# A helical minibinder for coactosin-like protein

An isoleucine stands beside a proline at the start of a helix in arthropod coactosin-like protein, offering a branched, nonpolar side chain to a partner. A short loop precedes it, and another helix nearby presents a row of valines. This surface is the target for a 76-residue minibinder that meets it with two helices.

Target sequence: MTADVQVQEEVVRRVMSMTQIDRDGLRDAYSEVRDDKTEISWAVLKYEGSQVMVAAKGEAFEDFKSQFSEDERAFAYIRLQTGDEMSKRSKFLLVTWVGLGVSPIKKAMMSTDKALVKEILANFSVELTLESMEELDIEVFRQELVKAGGANYGTGIRE

Starting binder sequence: GPEEEDAQLALLFRIHRNISREFMRWYREKKAGNAAAGDEEADRALERELAEGKEYFKKIYQAVMRLRDARLAARQ

This is the structural model for those sequences.
Amino acid sequence: MTADVQVQEEVVRRVMSMTQIDRDGLRDAYSEVRDDKTEISWAVLKYEGSQVMVAAKGEAFEDFKSQFSEDERAFAYIRLQTGDEMSKRSKFLLVTWVGLGVSPIKKAMMSTDKALVKEILANFSVELTLESMEELDIEVFRQELVKAGGANYGTGIRE
Amino acid sequence: GPEEEDAQLALLFRIHRNISREFMRWYREKKAGNAAAGDEEADRALERELAEGKEYFKKIYQAVMRLRDARLAARQ
């Protein structure tokens, strides 16, 4: 019987991933951002100890940018309008922010943690992993959304 | 099978070693930067992070070693 092996395999998994998710908070923020009728177009998630939770919500992109720093890890979910002036559509991005000053241990944890976050923030057109303030540019975000939509014209290939 | 299990253990030990080396490189860079800036608060925070990282690596190593031992015992 391999019951002890199964126990030790579980111990390894738990030591490698200790993060908890505020699932109700994330679910509420997700619903708000997805609702085109609300003023809330973005939510930023941060670590409070070993727990990922909603840290901020808002509308203005400049306020969104102000949530990120080199010393922090974060996730974000953001709604943007894309398309022509006459045919705008709401699209969603998942952002993983890994500040350049963040330790390799914390960076490594984010890969596993992102999977947990995606269980709740499940619908998005594009995901981005960002590390520099220059990358937090609304037009760059819109271009990424357009590229993902354009790739769907029967090719099935996405960037 | 035993070959797949041994390959997995080898991978886990390699991952542990690589992250430990990267962590220590990161620590040395931050330590030097804090010293150059004279930023004592950042240096104290960095030392706390070093202590936490060492504990994390110790726990990982011990867990992987226990898994190895359990697998070897199961093969007897």

All structures and binding effects here are computed, and none is measured. Each trial makes one or two substitutions in the baseline, the best design so far, and is compared with it.

## The end of helix 2 and the target loop

Trial 1 makes A70G near the end of binder helix 2, where Ala70 rests against target Asp4 and Val5. The substitution is predicted to be neutral, and the baseline stands. Gly70 has no lasting contact and the binder shifts, giving up some packing along helix 2 while its Leu12 reaches target Gln8 and its Tyr56 reaches target Met16. These changes may offset each other.

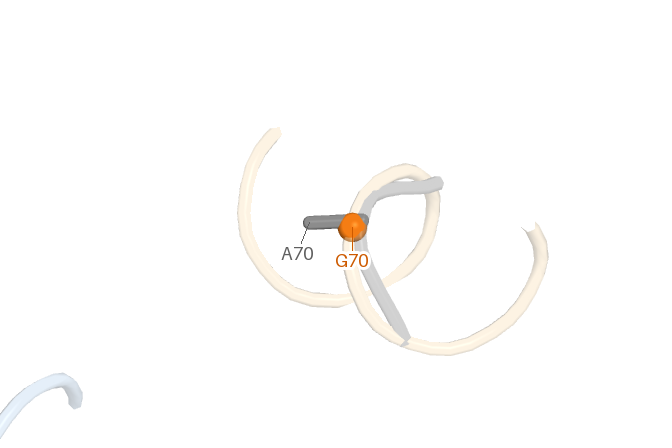
A70G, with the old binder laid onto the new pose, the old side chain gray and the new residue orange; target residues, blue in close-ups, are too distant to appear here. Dashes in these pictures mark polar contacts in a single prediction; the text follows the consensus of the predictions, so the two can differ.

Trial 2 combines E49T and F57I. Binder Glu49 forms a hydrogen bond with target Ser103 and a salt bridge with target Lys106, while binder Phe57 lies against the target's Ile105. The result is a large predicted loss, and the pair is dropped. The variant cannot be placed reliably on the target. Threonine lacks the reach and charge of glutamate, and isoleucine is shaped differently from an aromatic ring, so either substitution could be responsible.

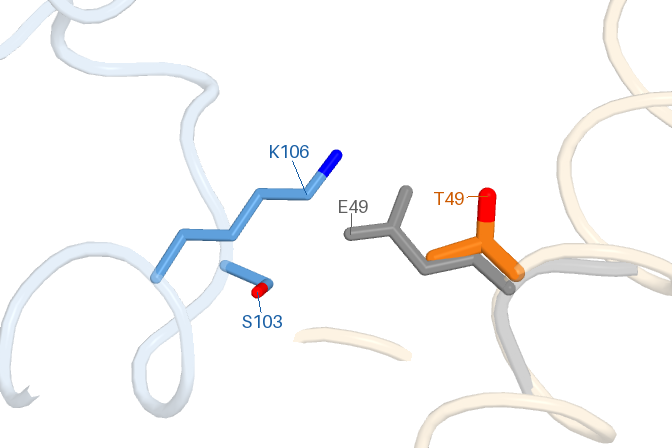
E49T beside target Ser103 and Lys106, with the variant laid onto the earlier design's pose.

In trial 3, W26Y accompanies A70R. Binder Trp26 hydrogen-bonds to the backbone of target Gly101 and covers target Val102, Ser103 and Pro104; binder Ala70 meets target Asp4 and Val5. The calculation strongly disfavors the pair and yields no dependable pose. Tyrosine may be unable to match the indole's broad face and the position of its hydrogen-bond donor, although the arginine could also contribute.

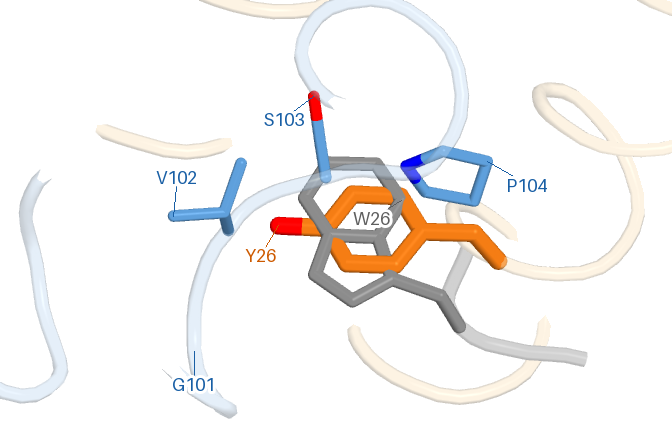
W26Y with target Gly101, Val102, Ser103 and Pro104.

Trial 4 moves one turn along binder helix 1 to make K30T, replacing a lysine that only grazes target Gly101. This variant underperforms in silico, and its placement is uncertain. So faint a contact does not explain the loss. One possibility is that threonine, which branches at its beta carbon, suits the helix less well than lysine.

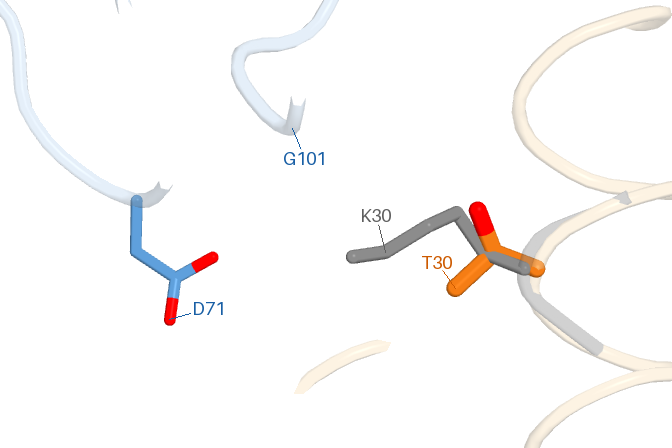
K30T near target Asp71 and Gly101, with the variant laid onto the earlier design's pose.

Trial 5 replaces two charged binder residues through E22S and R71Y. Glu22 touches target Pro104, while Arg71 lies against target Val5 and forms a salt bridge with target Glu9. The prediction is essentially unchanged, and neither substitution is kept. Ser22 still meets the proline, but Tyr71 finds no steady partner, and binder Leu67 and Ala70 lose some packing. The salt bridge appears dispensable, at least in this combination.

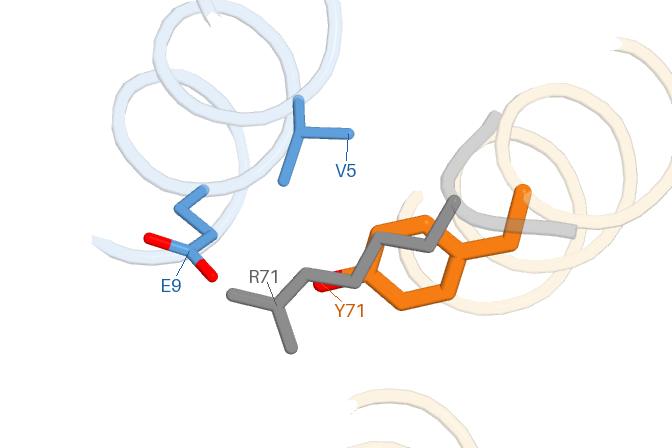
R71Y with target Val5 and Glu9.

Trial 6, A70T, returns to the binder alanine beside target Asp4 and Val5. It performs on a par with the baseline in silico and is set aside. Thr70 makes no persistent contact. Since glycine behaves similarly, the alanine's packing probably contributes little.

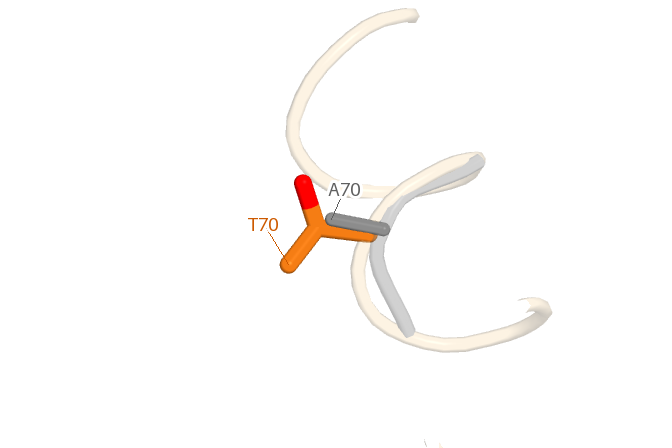
A70T, with the old binder laid onto the new pose and no target residue near enough to draw.

Trial 7 pairs W26Q with L67F. Binder Trp26 spans target Gly101 through Pro104, and binder Leu67 sits against target Gln8, Glu9 and Val12. Together the substitutions are predicted to be strongly deleterious, so the starting design remains the baseline. No trustworthy pose emerges. Glutamine can donate a hydrogen bond but has no aromatic face, and phenylalanine may crowd the target helix. Both replacements of Trp26 accompany large predicted losses, which suggests that it matters, though neither is tested alone.

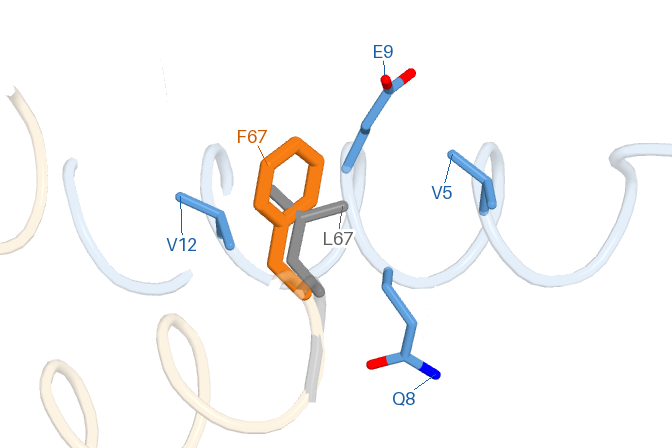
L67F with target Val5, Gln8, Glu9 and Val12, the variant laid onto the earlier design's pose.

## The nonpolar center

Trial 8 makes I60F in binder helix 2, where Ile60 contacts target Val15 and Met16. The variant outperforms the starting design in silico and becomes the baseline. Phe60 lies against target Met16, while binder Tyr56 loses touch with target Met109. The contacts alone do not account for the gain. The ring may fit well against the flexible, sulfur-containing methionine, and removing a beta-branched residue may also help the helix.

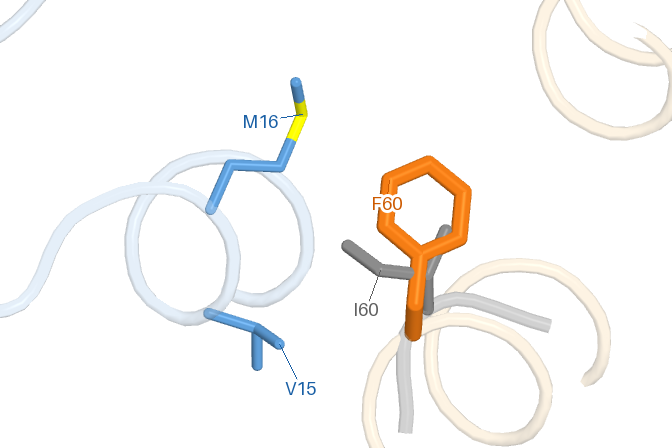
I60F with target Val15 and Met16.

Trial 9 introduces I19L together with R71Y. Binder Ile19 touches target Ile105, and binder Arg71 engages target Val5 and Glu9. The calculation favors this pair, and both are carried forward. Leu19 now meets target Pro104 and Ala108, whereas Tyr71 has no stable contact. The binder shifts, bringing its Leu12 against target Val11 and Val15 and its Ile15 against target Val12. Helix 2 gives up some contacts, including the hydrogen bond from Glu49 to target Ser103.

Leucine's shape may let helix 1 settle along the target valines. The earlier neutral result with R71Y also points toward I19L, but that trial has a different partner substitution and baseline, so the credit cannot be assigned.

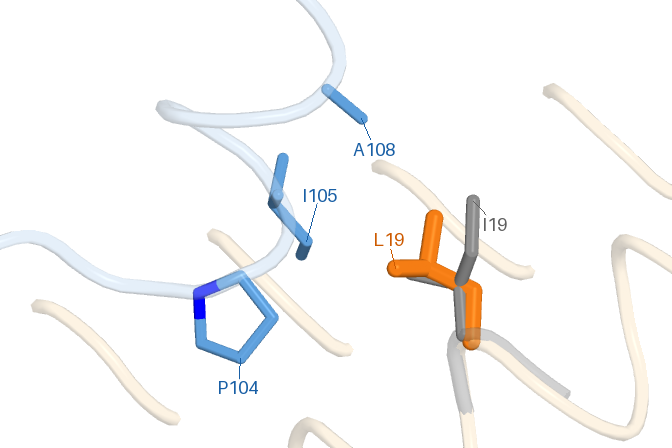
I19L with target Pro104, Ile105 and Ala108, the old binder laid onto the new pose.

In trial 10, F23M replaces a binder ring that lies over target Ser103 and Ile105. A predicted loss follows, and Phe23 stays. Met23 touches the same residues, and binder Glu49 even regains its hydrogen bond, although binder Trp26 parts from target Val102. A rigid, flat ring probably fills this space better than a flexible chain. Keeping the same neighbors does not guarantee the same fit.

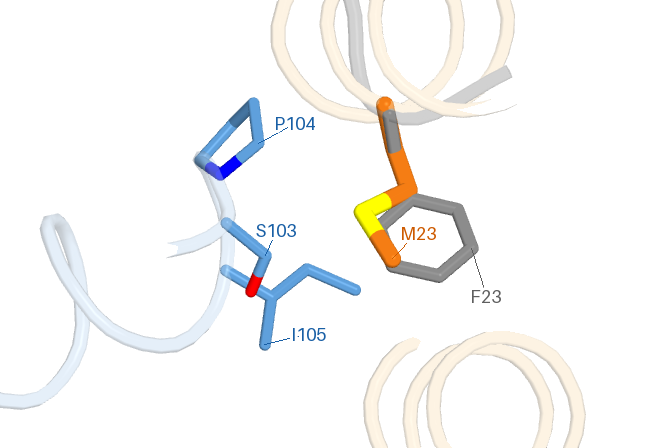
F23M with target Ser103, Pro104 and Ile105.

Trial 11 tests I15L at a binder position in contact with target Gln8 and Val12. The calculation shows no clear preference, so Ile15 is retained. Leu15 does not engage the target consistently, and binder Leu12 loses target Val15. Either these contacts are worth little or leucine's greater preference for helices compensates.

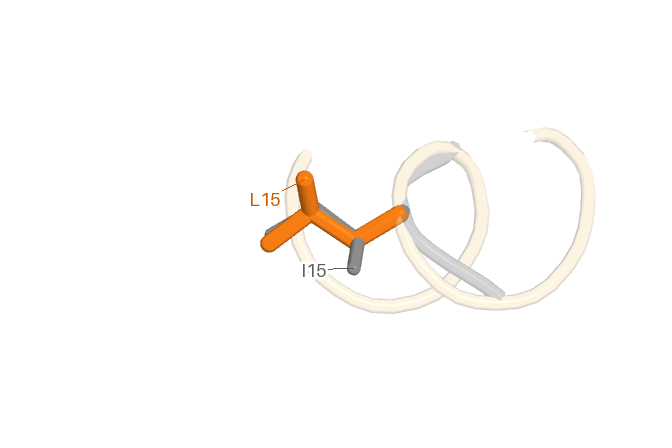
I15L, with the old binder laid onto the new pose and no target residue within drawing range.

Trial 12 combines F57L and A63N. Binder Phe57 contacts target Ile105, and binder Ala63 now rests on target Val15. The pair is predicted to be beneficial and enters the baseline. Leu57 keeps the isoleucine contact, while Asn63 both touches the valine and hydrogen-bonds to its backbone. Elsewhere, binder Leu19 gains target Ile105, binder Phe60 gains target Val15, and binder Glu49 bonds to target Ser103 again.

The short amide of asparagine plausibly satisfies a backbone group at the end of the target helix, and the smaller leucine may permit closer seating. Their separate effects are unknown.

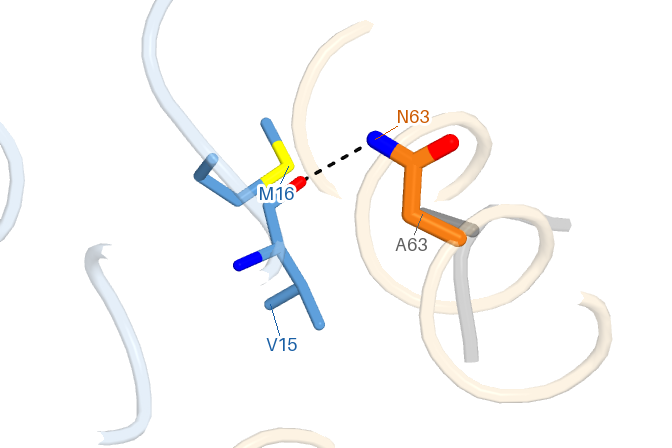
A63N with target Val15 and Met16.

## Helix 1 along target Gly101 to Ala108

Trial 13 makes L19F, changing the binder leucine nestled among target Pro104, Ile105 and Ala108. It underperforms by a wide margin in silico and is discarded. Phe19 keeps the isoleucine and alanine contacts but loses the proline, and binder Glu49 no longer bonds to target Ser103. This space accommodates isoleucine or leucine, so the ring is probably too bulky to let the binder sit as before.

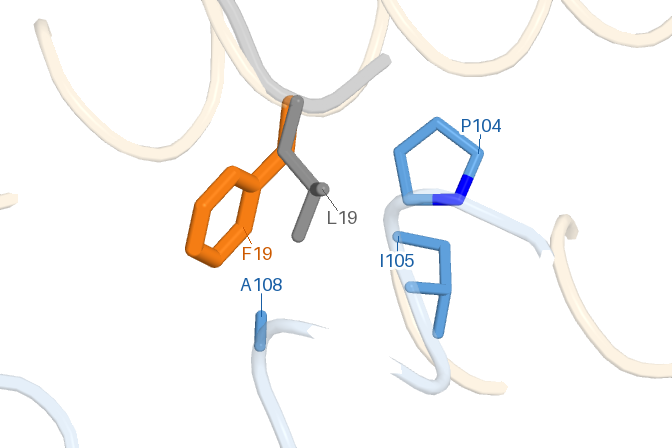
L19F with target Pro104, Ile105 and Ala108.

Trial 14 joins F23I to L67Q. Binder Phe23 covers target Ser103 and Ile105, while binder Leu67 by now only brushes target Arg14 and Val15. The predicted loss is large, and the baseline holds. Ile23 retains only target Ile105, and Gln67 meets target Val15. Binder Ile15 and Leu19 lose target Gln8 and Pro104, respectively, and binder Trp26 loses its backbone hydrogen bond. The clustering of losses on helix 1 suggests that isoleucine is a poor stand-in for the ring, but a cost from L67Q cannot be excluded.

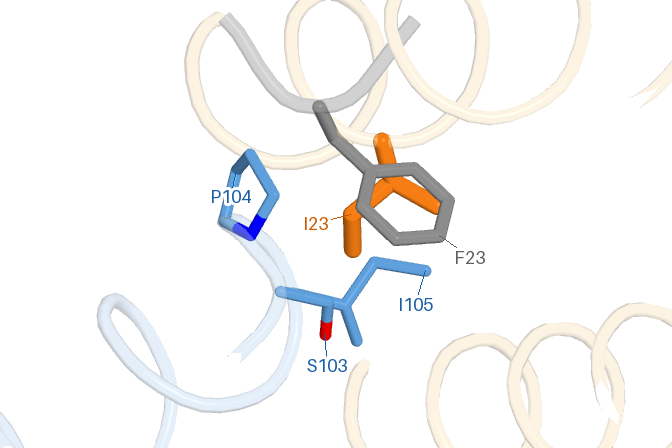
F23I with target Ser103, Pro104 and Ile105.

Trial 15 applies F23Y and K30A, at the binder ring over target Ser103 and Ile105 and the binder lysine now resting against target Gly101. This combination is strongly disfavored by the calculation and is not kept. Tyr23 preserves the ring's contacts, Ala30 has no steady reach to the target, and binder Trp26 loses its hydrogen bond to target Gly101. The added hydroxyl may be hard to accommodate in a snug interface, though shortening the lysine could share the blame.

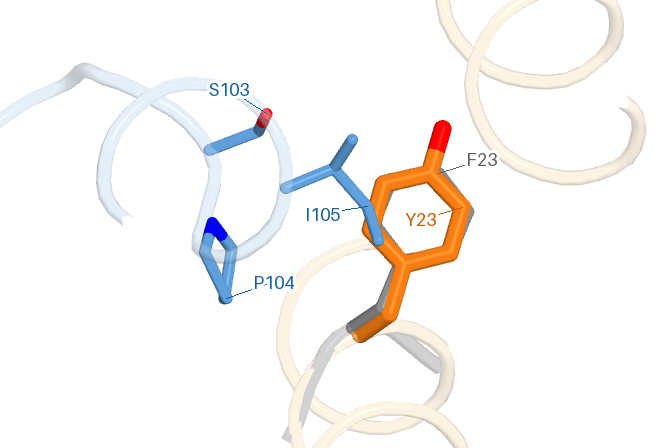
F23Y with target Ser103, Pro104 and Ile105.

Trial 16 makes K30N alone, at the same binder lysine beside target Gly101. Its predicted effect is neutral, leaving the baseline in place. Asn30 has no regular contact, and hydrogen bonds disappear between binder Trp26 and target Gly101 and between binder Tyr71 and target Arg14. Neither these bonds nor the lysine's contact seems essential. This makes F23Y the likelier cause in trial 15, and it fits the idea that the K30T loss reflects a property of threonine or of the earlier baseline.

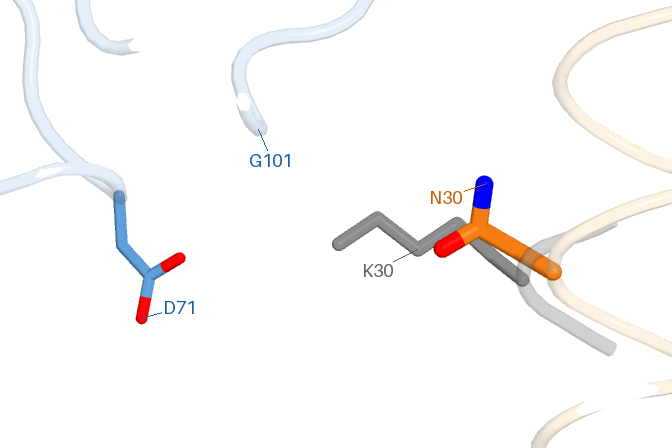
K30N with target Asp71 and Gly101.

## The whole interface

The best design in the series comes from trial 12 and carries I19L, F57L, I60F, A63N and R71Y. It far outperforms the starting design in silico, and its interface is predicted with confidence.

Final binder sequence: GPEEEDAQLALLFRIHRNLSREFMRWYREKKAGNAAAGDEEADRALERELAEGKEYLKKFYQNVMRLRDAYLAARQ

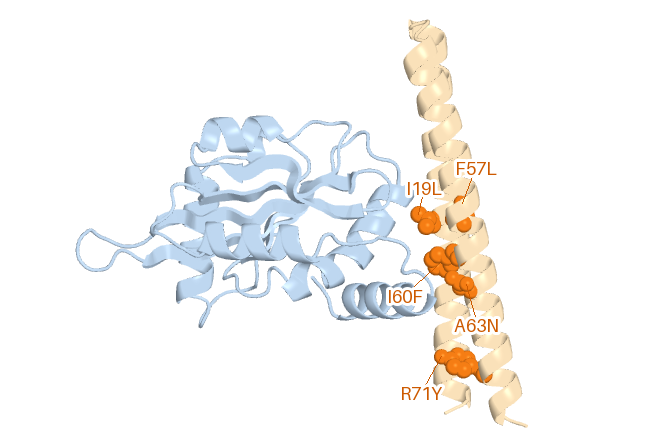
The whole final complex, with the target pale blue, the binder pale orange and side chains that differ from the start as orange spheres.

The predictions favor a binder that surrounds target Pro104 and Ile105 with closely fitted nonpolar side chains. On helix 1, that means a medium aliphatic residue such as Leu19, a plain aromatic ring at Phe23, and probably the broad indole of Trp26 across the target loop. Helix 2 completes the patch with Tyr56 and Leu57, while its acidic Glu49 complements target Ser103 and Lys106, a role not tested in isolation.

Around target Val12, Val15 and Met16, the favored binder places an aromatic ring at position 60. It also offers the target backbone a small amide, Asn63, whose predicted benefit is shared with Leu57. Binder positions 15, 22, 70 and 71 appear more tolerant, and position 30 accepts asparagine.

The calculations argue against phenylalanine at binder position 19, methionine at 23 and threonine at 30. With the lesser certainty of paired substitutions, they also discourage isoleucine or tyrosine at 23, replacing Trp26, and combining threonine at 49 with isoleucine at 57.